# Reading a methyltransferase surface through minibinder mutations

An arginine on a target helix stands out at this site, meeting a serine, a pair of aspartates and nonpolar side chains of the starting binder. The target is a class I SAM-dependent methyltransferase from Pseudonocardia, and the binder is a helical protein of 84 residues. Every structure and outcome here is computed, and none comes from a laboratory measurement.

Target sequence: MSATSSGERPVHDPSGPTLPPERLLGWYVRLIRHYVGRGPYLDAGCATGGLMRRLIELGPVSGLAFPSTAAAVVRDEAPGCPVYTSAAELPTEEFRSLAALHVLDRMNAAAGDKAVACWRRVLRPGGRALVVVADSTGRAHRLTGDARRTAPFPRPHAEWRELLDGAGFVVWHEGSDGLWNGPYGRLPSWLDARAEAPVASQLSSGRLVLKPGAGESSVFVVENPA

Starting binder: MRRFADRLMRFIERELRRVARGDDEARFTLVAAIVFLSYILPNEELDKAVDELVDAIEKNDEKEIKKAFKRLRRVVIKLRRENR

Here is the predicted structure of the unmutated complex.
């Protein structure tokens, strides 16, 4: 981002890890605490380990490196946490809680089906997951178009919902986030969310307040039934 | 305050004009503004007004954009009074 000053946003590398803004990672941790629960945690697409580093304070954390070549970086950034490079290596019914931040929207449909099936296997009965995916039909995508695409395989919110339902998950909550690309700093200082106490209070509560389509990404809280 | 709501609507109107002139950065600013509104004024009437504005922008229909903006402005001012 620092090299881009022309008003054109950089296109994310579709094969590389996505690095959400620091404040968004904090908010996802609060969502996990509020809706998903306690460890052991699996970060099912741990990128550079940013979420893992935050979850360590809450309980045991493991990561599945996505892509697998990111494992070395993750091990450096989250030392002491197990890092797997293959979904097949993940233990069955080990994790109480799982997070998948922009994992499914960076893989084709067949790989996504396998990933969701893997999550069902590795979560304990009654375990929960936070799943965040790019919503191709949301207001943000409709306004900004492909030039601002954050993931190579966005889908409509309803299709993401169907994928999770079809895999056998129970969807407890669904909504959207609106902070992925950094809407703060685009508004004048008198409106900036960091300066606006109501917005900051809502984000700090760890609650999913935006309806599907209202924000930038679809956010799901799902449960692995018995 | 009435002044805050008026300032917000003038800001959004300015950004709509930038979008009409092809300024893609203004599209991100509009996303920020409607996300902000949805956080502070969670309301079905607001959602409807926002959706109508997004629809009009997507169709690139200037008359419908102006109409939808006026509806959104009225809703925001109404809700700010009720929630203060």
């Amino acid at each position: 981002m620092s090299a881009t000053s022309s008003g054109e946003r950089p296109v994310h590398d579709p094969s590389g890890p996505t690095l959400p803004p620091e404040r968004l990672l904090g908010w996802y941790v609060r969502l996990i605490r509020h809706y998903v629960g306690r460890g052991p945690y699996l970060d099912a697409g741990c990128a550079t380990g940013g979420l893992m580093r935050r979850l360590i304070e809450l309980g045991p954390v493991s990561g599945l490196a996505f892509p697998s070549t990111a494992a070395a970086v993750v091990r450096d950034e989250a030392p002491g946490c197990p890092v797997y490079t293959s979904a097949a290596e993940l233990p069955t019914e080990e994790f109480r809680s799982l997070a998948a931040l922009h994992v499914l929207d960076r893989m084709n449909a067949a790989a996504g089906d396998k990933a969701v099936a893997c999550w069902r296997r590795v979560l304990r009965p009654g375990g929960r997951a936070l799943v965040v995916v790019a919503d191709s039909t949301g207001r943000a995508h409709r306004l900004t178009g492909d030039a601002r695409r954050t993931a190579p395989f966005p889908r409509p919110h309803a299709e993401w919902r169907e994928l999770l339902d079809g895999a056998g998950f129970v969807v407890w909550h669904e909504g959207s986030d609106g902070l992925w690309n950094g809407p703060y700093g685009r508004l004048p200082s008198w409106l900036d969310a960091r300066a606006e106490a109501p917005v900051a209070s809502q984000l700090s509560s760890g609650r999913l307040v935006l309806k599907p389509g209202a924000g930038e990404s679809s956010v799901f809280v799902v449960e692995n039934p018995a | 305050m009435r002044r805050f709501a008026d300032r917000l609507m003038r800001f959004i109107e300015r950004e709509l004009r930038r979008v009409a002139r092809g300024d893609d950065e203004a599209r991100f600013t509009l996303v920020a503004a409607i996300v902000f509104l949805s956080y502070i004024l969670p309301n079905e009437e607001l959602d409807k007004a926002v959706d109508e504005l997004v629809d009009a922008i997507e169709k690139n229909d200037e008359k419908e954009i102006k109409k939808a903006f006026k509806r959104l402005r009225r809703v925001v001012i109404k809700l700010r009074r009720e929630n203060r």

Below, residues numbered above 100 belong to the target and all others to the binder. Binder helix 1 lies against the loop around Trp190, helix 2 reaches from Leu143 to Leu210, and helix 3 faces Arg139 and Arg142. Each step is compared with the parent, meaning the best design so far.

## Step 1: I34H, Y39W, D47G

What would you expect from I34H, Y39W and D47G together? Expect much weaker binding. In the parent, Ile34 rests against Arg139, Tyr39 lies among Val199, Leu203, Val209 and Leu210, and Asp47 forms salt bridges with Arg139 and Lys211. Glycine gives up that charge and may loosen helix 3, while tryptophan needs more room. The variant has no reliable placement, so the cause stays open and the parent stands.

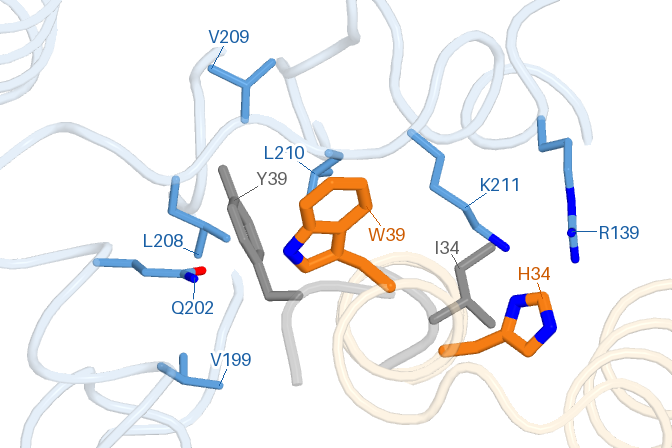
Y39W and I34H near Arg139, Val199 and Leu210, with old side chains gray, new ones orange and target residues blue. In every panel, a dashed line is a polar contact in that particular model; the text counts only contacts that most of the models share.

## Step 2: R27H, E58Y

Would dropping R27H with E58Y mean missing a better binder? No, predicted binding falls sharply, and the pair is discarded. His27 still touches Leu143 but lacks the arginine's hydrogen bond to its backbone. Tyr58 still touches Arg142 but cannot form the glutamate's salt bridge. A new contact between Thr29 and Arg186 apparently cannot make up for these polar losses.

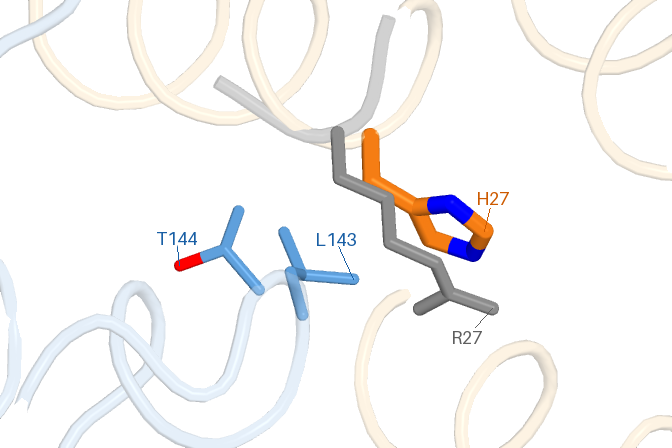
R27H beside target Leu143 and Thr144.

## Step 3: Y39K, V54Y

Does Y39K with V54Y weaken binding? Yes, the predicted loss is large, and the parent stays. Lysine replaces the ring that lies on the patch around Leu203, and tyrosine replaces a compact valine set against Arg139, Arg142 and Leu143. Lost packing or crowding could be responsible, but no dependable complex emerges to show which.

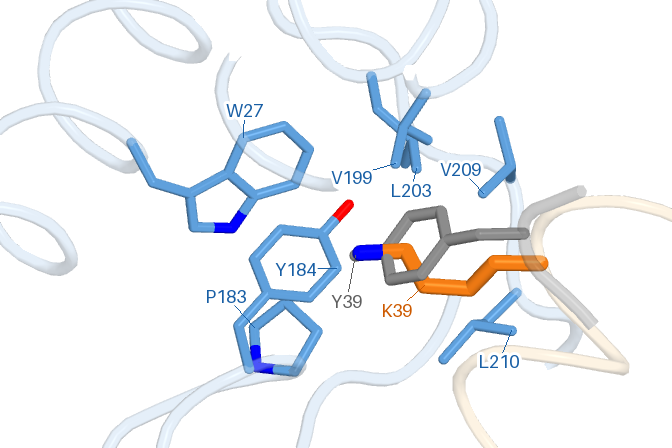
Y39K near target Val199, Leu203, Val209 and Leu210.

## Step 4: D24E, E58M

Does D24E with E58M leave binding unchanged? No, predicted binding goes down, and neither mutation is kept. Position 24 has no lasting target contact as either acid. Met58 lies against Arg142 but has no charge to pair with it, so the missing salt bridge is the likelier cause.

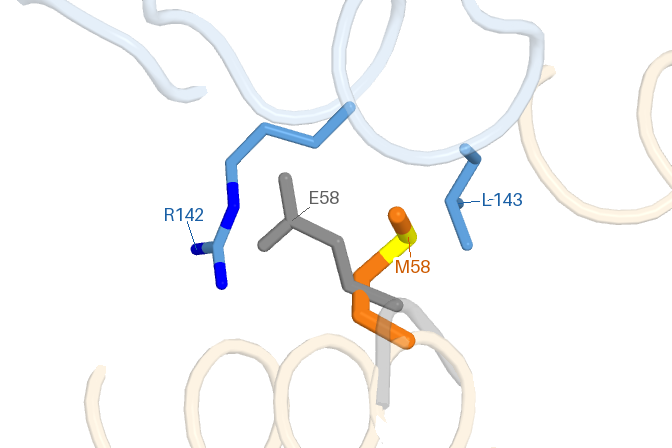
E58M beside target Arg142 and Leu143.

## Step 5: I34N, V54I, D55P

In which direction do I34N, V54I and D55P move binding? Steeply downward in the prediction, so the parent remains. Asn34 makes a nonpolar contact with Arg139 polar, and Ile54 adds a little bulk. Pro55 removes the acid that pairs with Arg142 and probably disrupts helix 3, since proline cannot donate a backbone hydrogen bond. With the placement uncertain, no single mutation can be blamed.

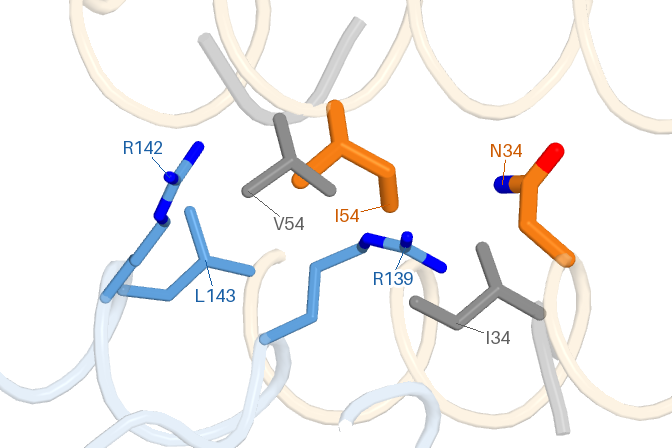
V54I and I34N near target Arg139, Arg142 and Leu143.

## Step 6: F11K, V54Q

How does F11K with V54Q change affinity? It is predicted to lower it greatly, and both are set aside. The parent's Phe11 covers Leu187, Pro188 and Trp190, while Val54 meets Leu143 and the neighboring arginines. Both become polar, which plausibly suits these packing roles poorly, though the variant finds no convincing position on the target.

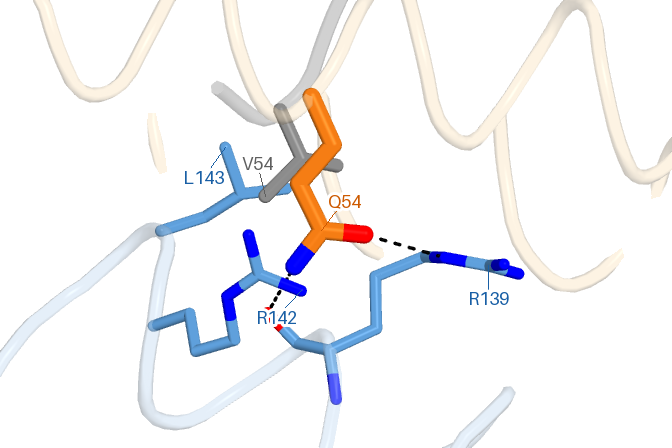
V54Q near target Arg139, Arg142 and Leu143.

## Step 7: F11L, F28R, V35T

What should you expect from F11L, F28R and V35T? Expect roughly unchanged binding, which leaves the parent in place. Leu11 keeps Pro188 but loses Leu187 and Trp190. Arg28 gives up the ring's contacts with Thr144, Arg148 and Asn181, stays on Arg186, and gains a salt bridge to Asp146 while approaching the like charge of Arg149. Thr35 touches Gly178 as valine does.

Elsewhere, Met1 reaches Pro198 and Tyr39 hydrogen bonds to the Gly178 backbone, but Phe4 leaves Trp190 and Asp47 loses Lys211. Gains and losses seem to cancel.

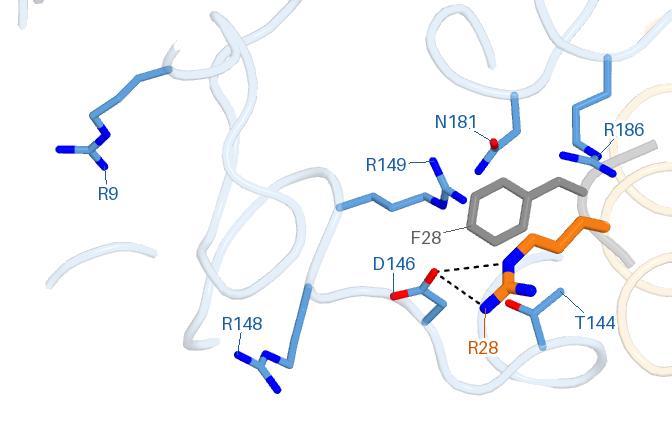
F28R among target Thr144, Asp146, Arg148, Arg149 and Arg186.

## Step 8: F36K, D47M

Would skipping F36K with D47M mean passing over a better binder? No, modelled binding is far weaker, and the parent is retained. Phe36 fits among Leu187, Leu191 and Val199, whereas Lys36 only grazes Leu191, Asp192 and Glu196. Met47 merely brushes Arg139, without the salt bridges to it and Lys211. A hydrophobic anchor and a charged one disappear together, and either could matter.

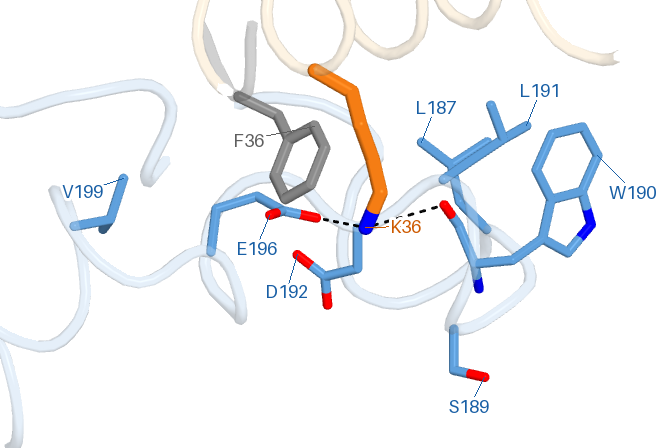
F36K near target Leu187, Leu191, Glu196 and Val199.

## Step 9: A33L, I40Y, E58R

Do A33L, I40Y and E58R weaken binding? Yes, in the prediction they do, so none is kept. Leu33 makes fuller contact with Leu187 than alanine, while Tyr40, like isoleucine, only skims Pro198. Arg58 still lies against Arg142 but replaces an opposite charge with a like one. That reversal may outweigh both the added packing and a new salt bridge from Asp51 to Arg142.

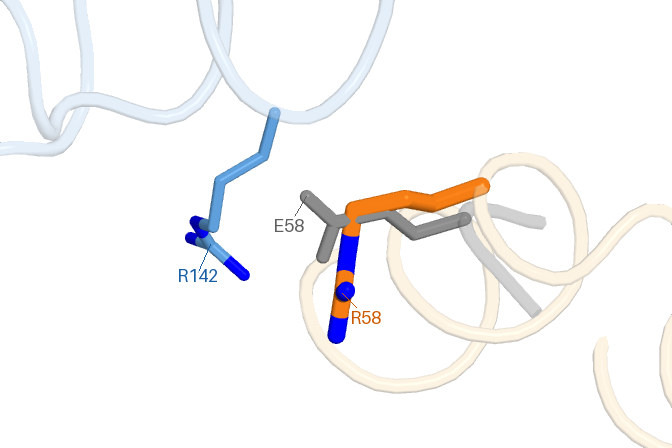
E58R beside target Arg142.

## Step 10: R27M, D51F

Is binding unchanged by R27M with D51F? No, it is computed to fall a long way, and the parent stays. Met27 touches Leu143 but cannot hydrogen bond to its backbone. Phe51 rests on Arg142 and gives up the aspartate's salt bridge to Arg139. The binder shifts, parting Phe28 from Arg186, Val35 from Gly178 and Tyr39 from Val209, which suggests that the lost polar links help hold it in register.

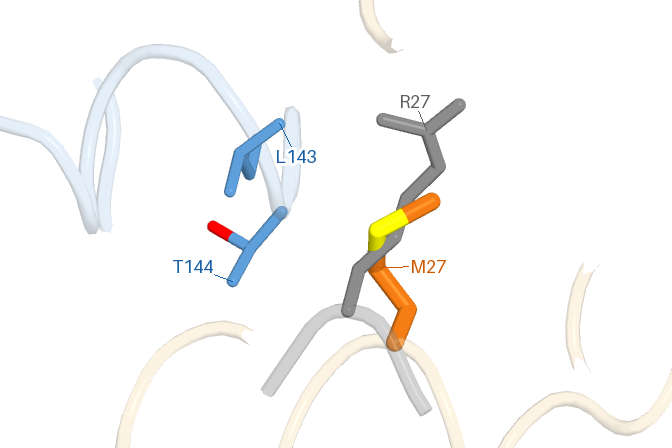
R27M beside target Leu143 and Thr144.

## Step 11: V54L, D55Y

Which way does V54L with D55Y move binding? Far downward, by prediction, so neither is carried on. Leucine stays nonpolar but branches farther from the backbone than valine, which may alter the fit against Leu143. Tyrosine removes an acidic partner of Arg142. No trustworthy complex is available to separate these effects.

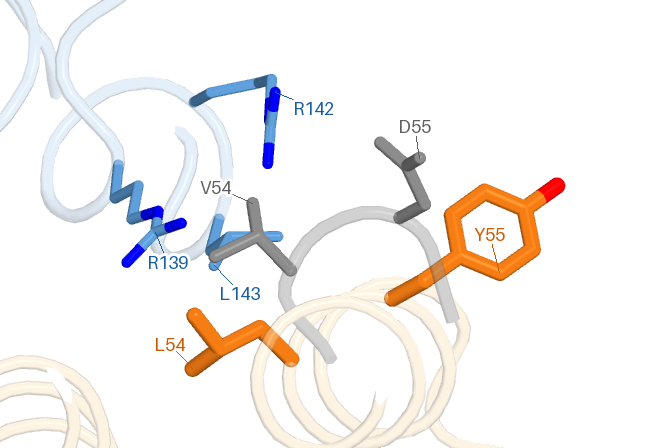
V54L and D55Y near target Arg139, Arg142 and Leu143.

## Step 12: D24G, E58D

What does D24G with E58D do to affinity? It is predicted to lower it, and the parent holds. Asp58 keeps the salt bridge to Arg142 but loses the packing of the longer glutamate, so reach may matter as well as charge. Position 24 again has no stable target contact, although glycine could destabilize helix 2.

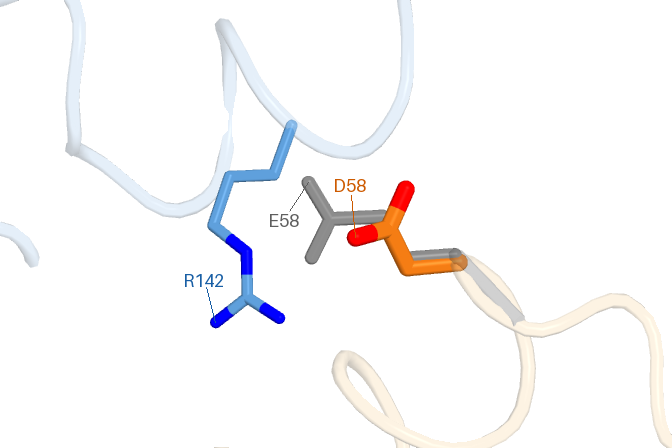
E58D beside target Arg142.

## Step 13: F28P, I34F

What would you expect if F28P and I34F were applied? Expect stronger binding, and this variant becomes the parent. Pro28 keeps Thr144 and Arg186 while letting go of Arg148 and Asn181. It sits early in helix 2, where proline is often easier to accommodate. Phe34 lies on Leu143, whereas isoleucine lies on Arg139. A ring against leucine is a plausible hydrophobic gain, but the two mutations share the credit.

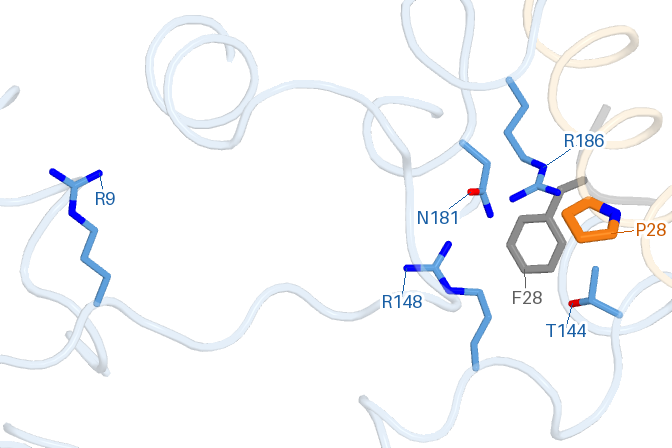
F28P near target Thr144, Arg148, Asn181 and Arg186.

## Step 14: F4V, R27E, E58D

Would leaving out F4V, R27E and E58D forfeit a better binder? No, predicted binding is much weaker than in the new parent, which is kept. There Phe4, in a loop, contacts Trp190, Leu191, Arg194 and Ala195, but the smaller Val4 meets only Glu196. Glu27 touches Leu143 without the backbone hydrogen bond, and Asp58 keeps its salt bridge to Arg142 without the packing. Asp47 also loses Lys211, so the cost may be spread across the interface.

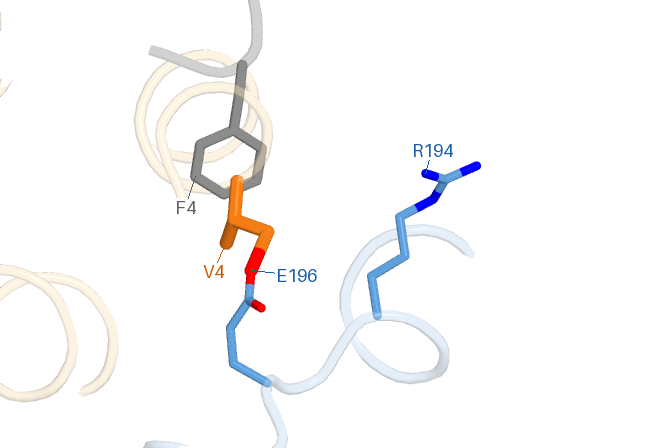
F4V near target Arg194 and Glu196, with the old binder laid onto the new pose.

## Step 15: F4Y, Y39R, V54I

Do F4Y, Y39R and V54I weaken binding? No, they strengthen predicted binding, and all three enter the parent. Tyr4 keeps a ring on Trp190 and Leu191 and, leaving Arg194 and Ala195, adds a hydrogen bond to Glu196. Arg39 gives up Leu203 and Val209, lies along Val199 and Leu210, and hydrogen bonds with Gln202, including through backbone. Ile54 keeps valine's partners. Phe36 trades Ala195 for Ala193 and Glu196, while Leu8 leaves Leu191 and Asp47 loses a backbone hydrogen bond with Arg139.

The new hydrogen bonds may explain the gain, though no mutation is isolated. Arginine's broad guanidinium group can bond in ways the lysine of step 3 cannot. The return of V54I suggests that its companions are the problem in step 5.

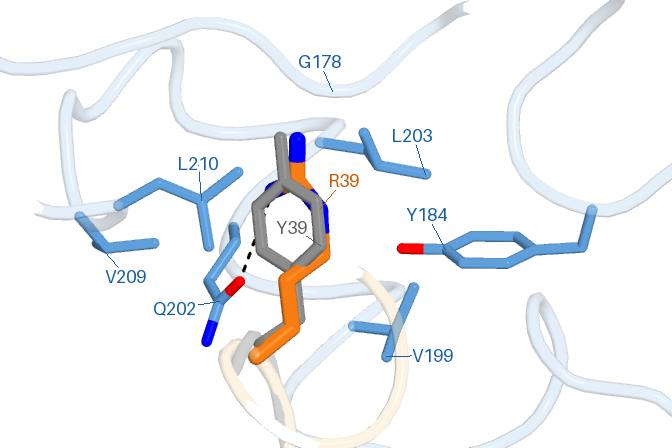
Y39R among target Val199, Gln202, Leu203 and Leu210.

## Step 16: R27M, D51E, E58D

Do R27M, D51E and E58D leave binding as it is? No, predicted binding drops heavily, and the parent stands. Methionine cannot supply Arg27's hydrogen bond to the Leu143 backbone. The acids facing Arg139 and Arg142 keep their charge but change length, which could misalign their salt bridges. The variant's placement is too uncertain to confirm either idea.

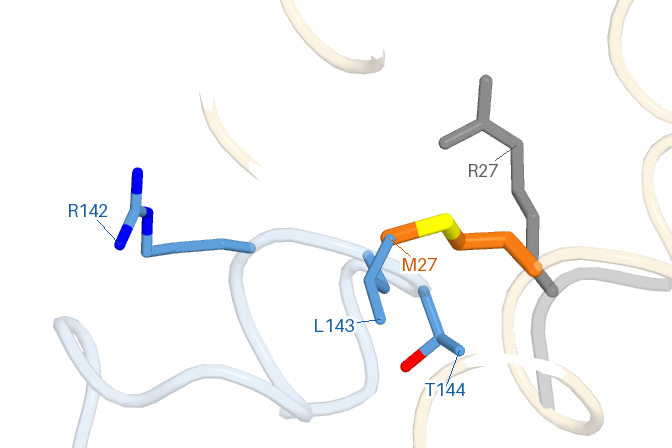
R27M near target Arg142, Leu143 and Thr144, with the variant laid onto the earlier design's pose.

## The resulting binder

The best design comes from step 15 and carries F4Y, F28P, I34F, Y39R and V54I. Its interface is confidently modelled, and it is predicted to bind better than the start.

Final binder: MRRYADRLMRFIERELRRVARGDDEARPTLVAAFVFLSRILPNEELDKAVDELIDAIEKNDEKEIKKAFKRLRRVVIKLRRENR

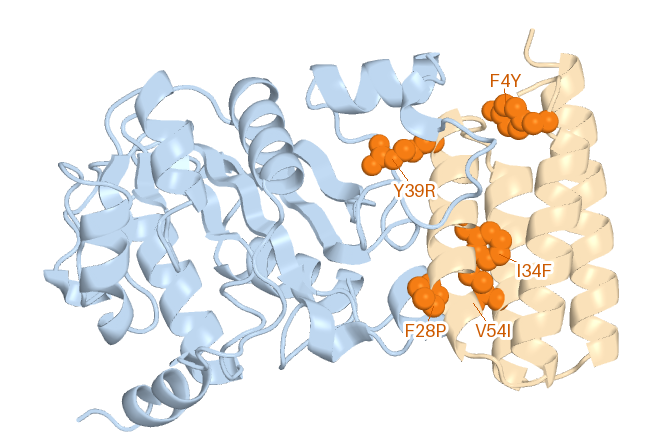
The final complex, with the target pale blue, the binder pale orange and side chains that differ from the start as orange spheres.

## What this target wants

The predictions favor acids along helix 3: Asp47 and Asp51 for Arg139, with Asp47 also reaching Lys211, and Asp55 and Glu58 for Arg142. They favor nonpolar cover for Leu143 from Val31, Phe34, Ile57 and a valine or isoleucine at 54, with Arg27 bonding to its backbone. Every variant that replaces Arg27 or Glu58 scores worse in prediction, though always alongside other mutations.

Across the site, the favored design places Phe36 among Leu187, Leu191 and Val199, a nonpolar residue at 11 on Pro188, and a ring at 4 on Trp190. Tyr4 and Arg39 combine packing with hydrogen bonds to Glu196 and Gln202. Position 28 appears tolerant, accepting phenylalanine, arginine or proline.

The predictions argue against removing the helix 3 acids, shortening Glu58, putting proline at 55, placing lysine at 11 or 36, or using polar residues at 34 or 54. These cautions are inferences from mutations made in combination.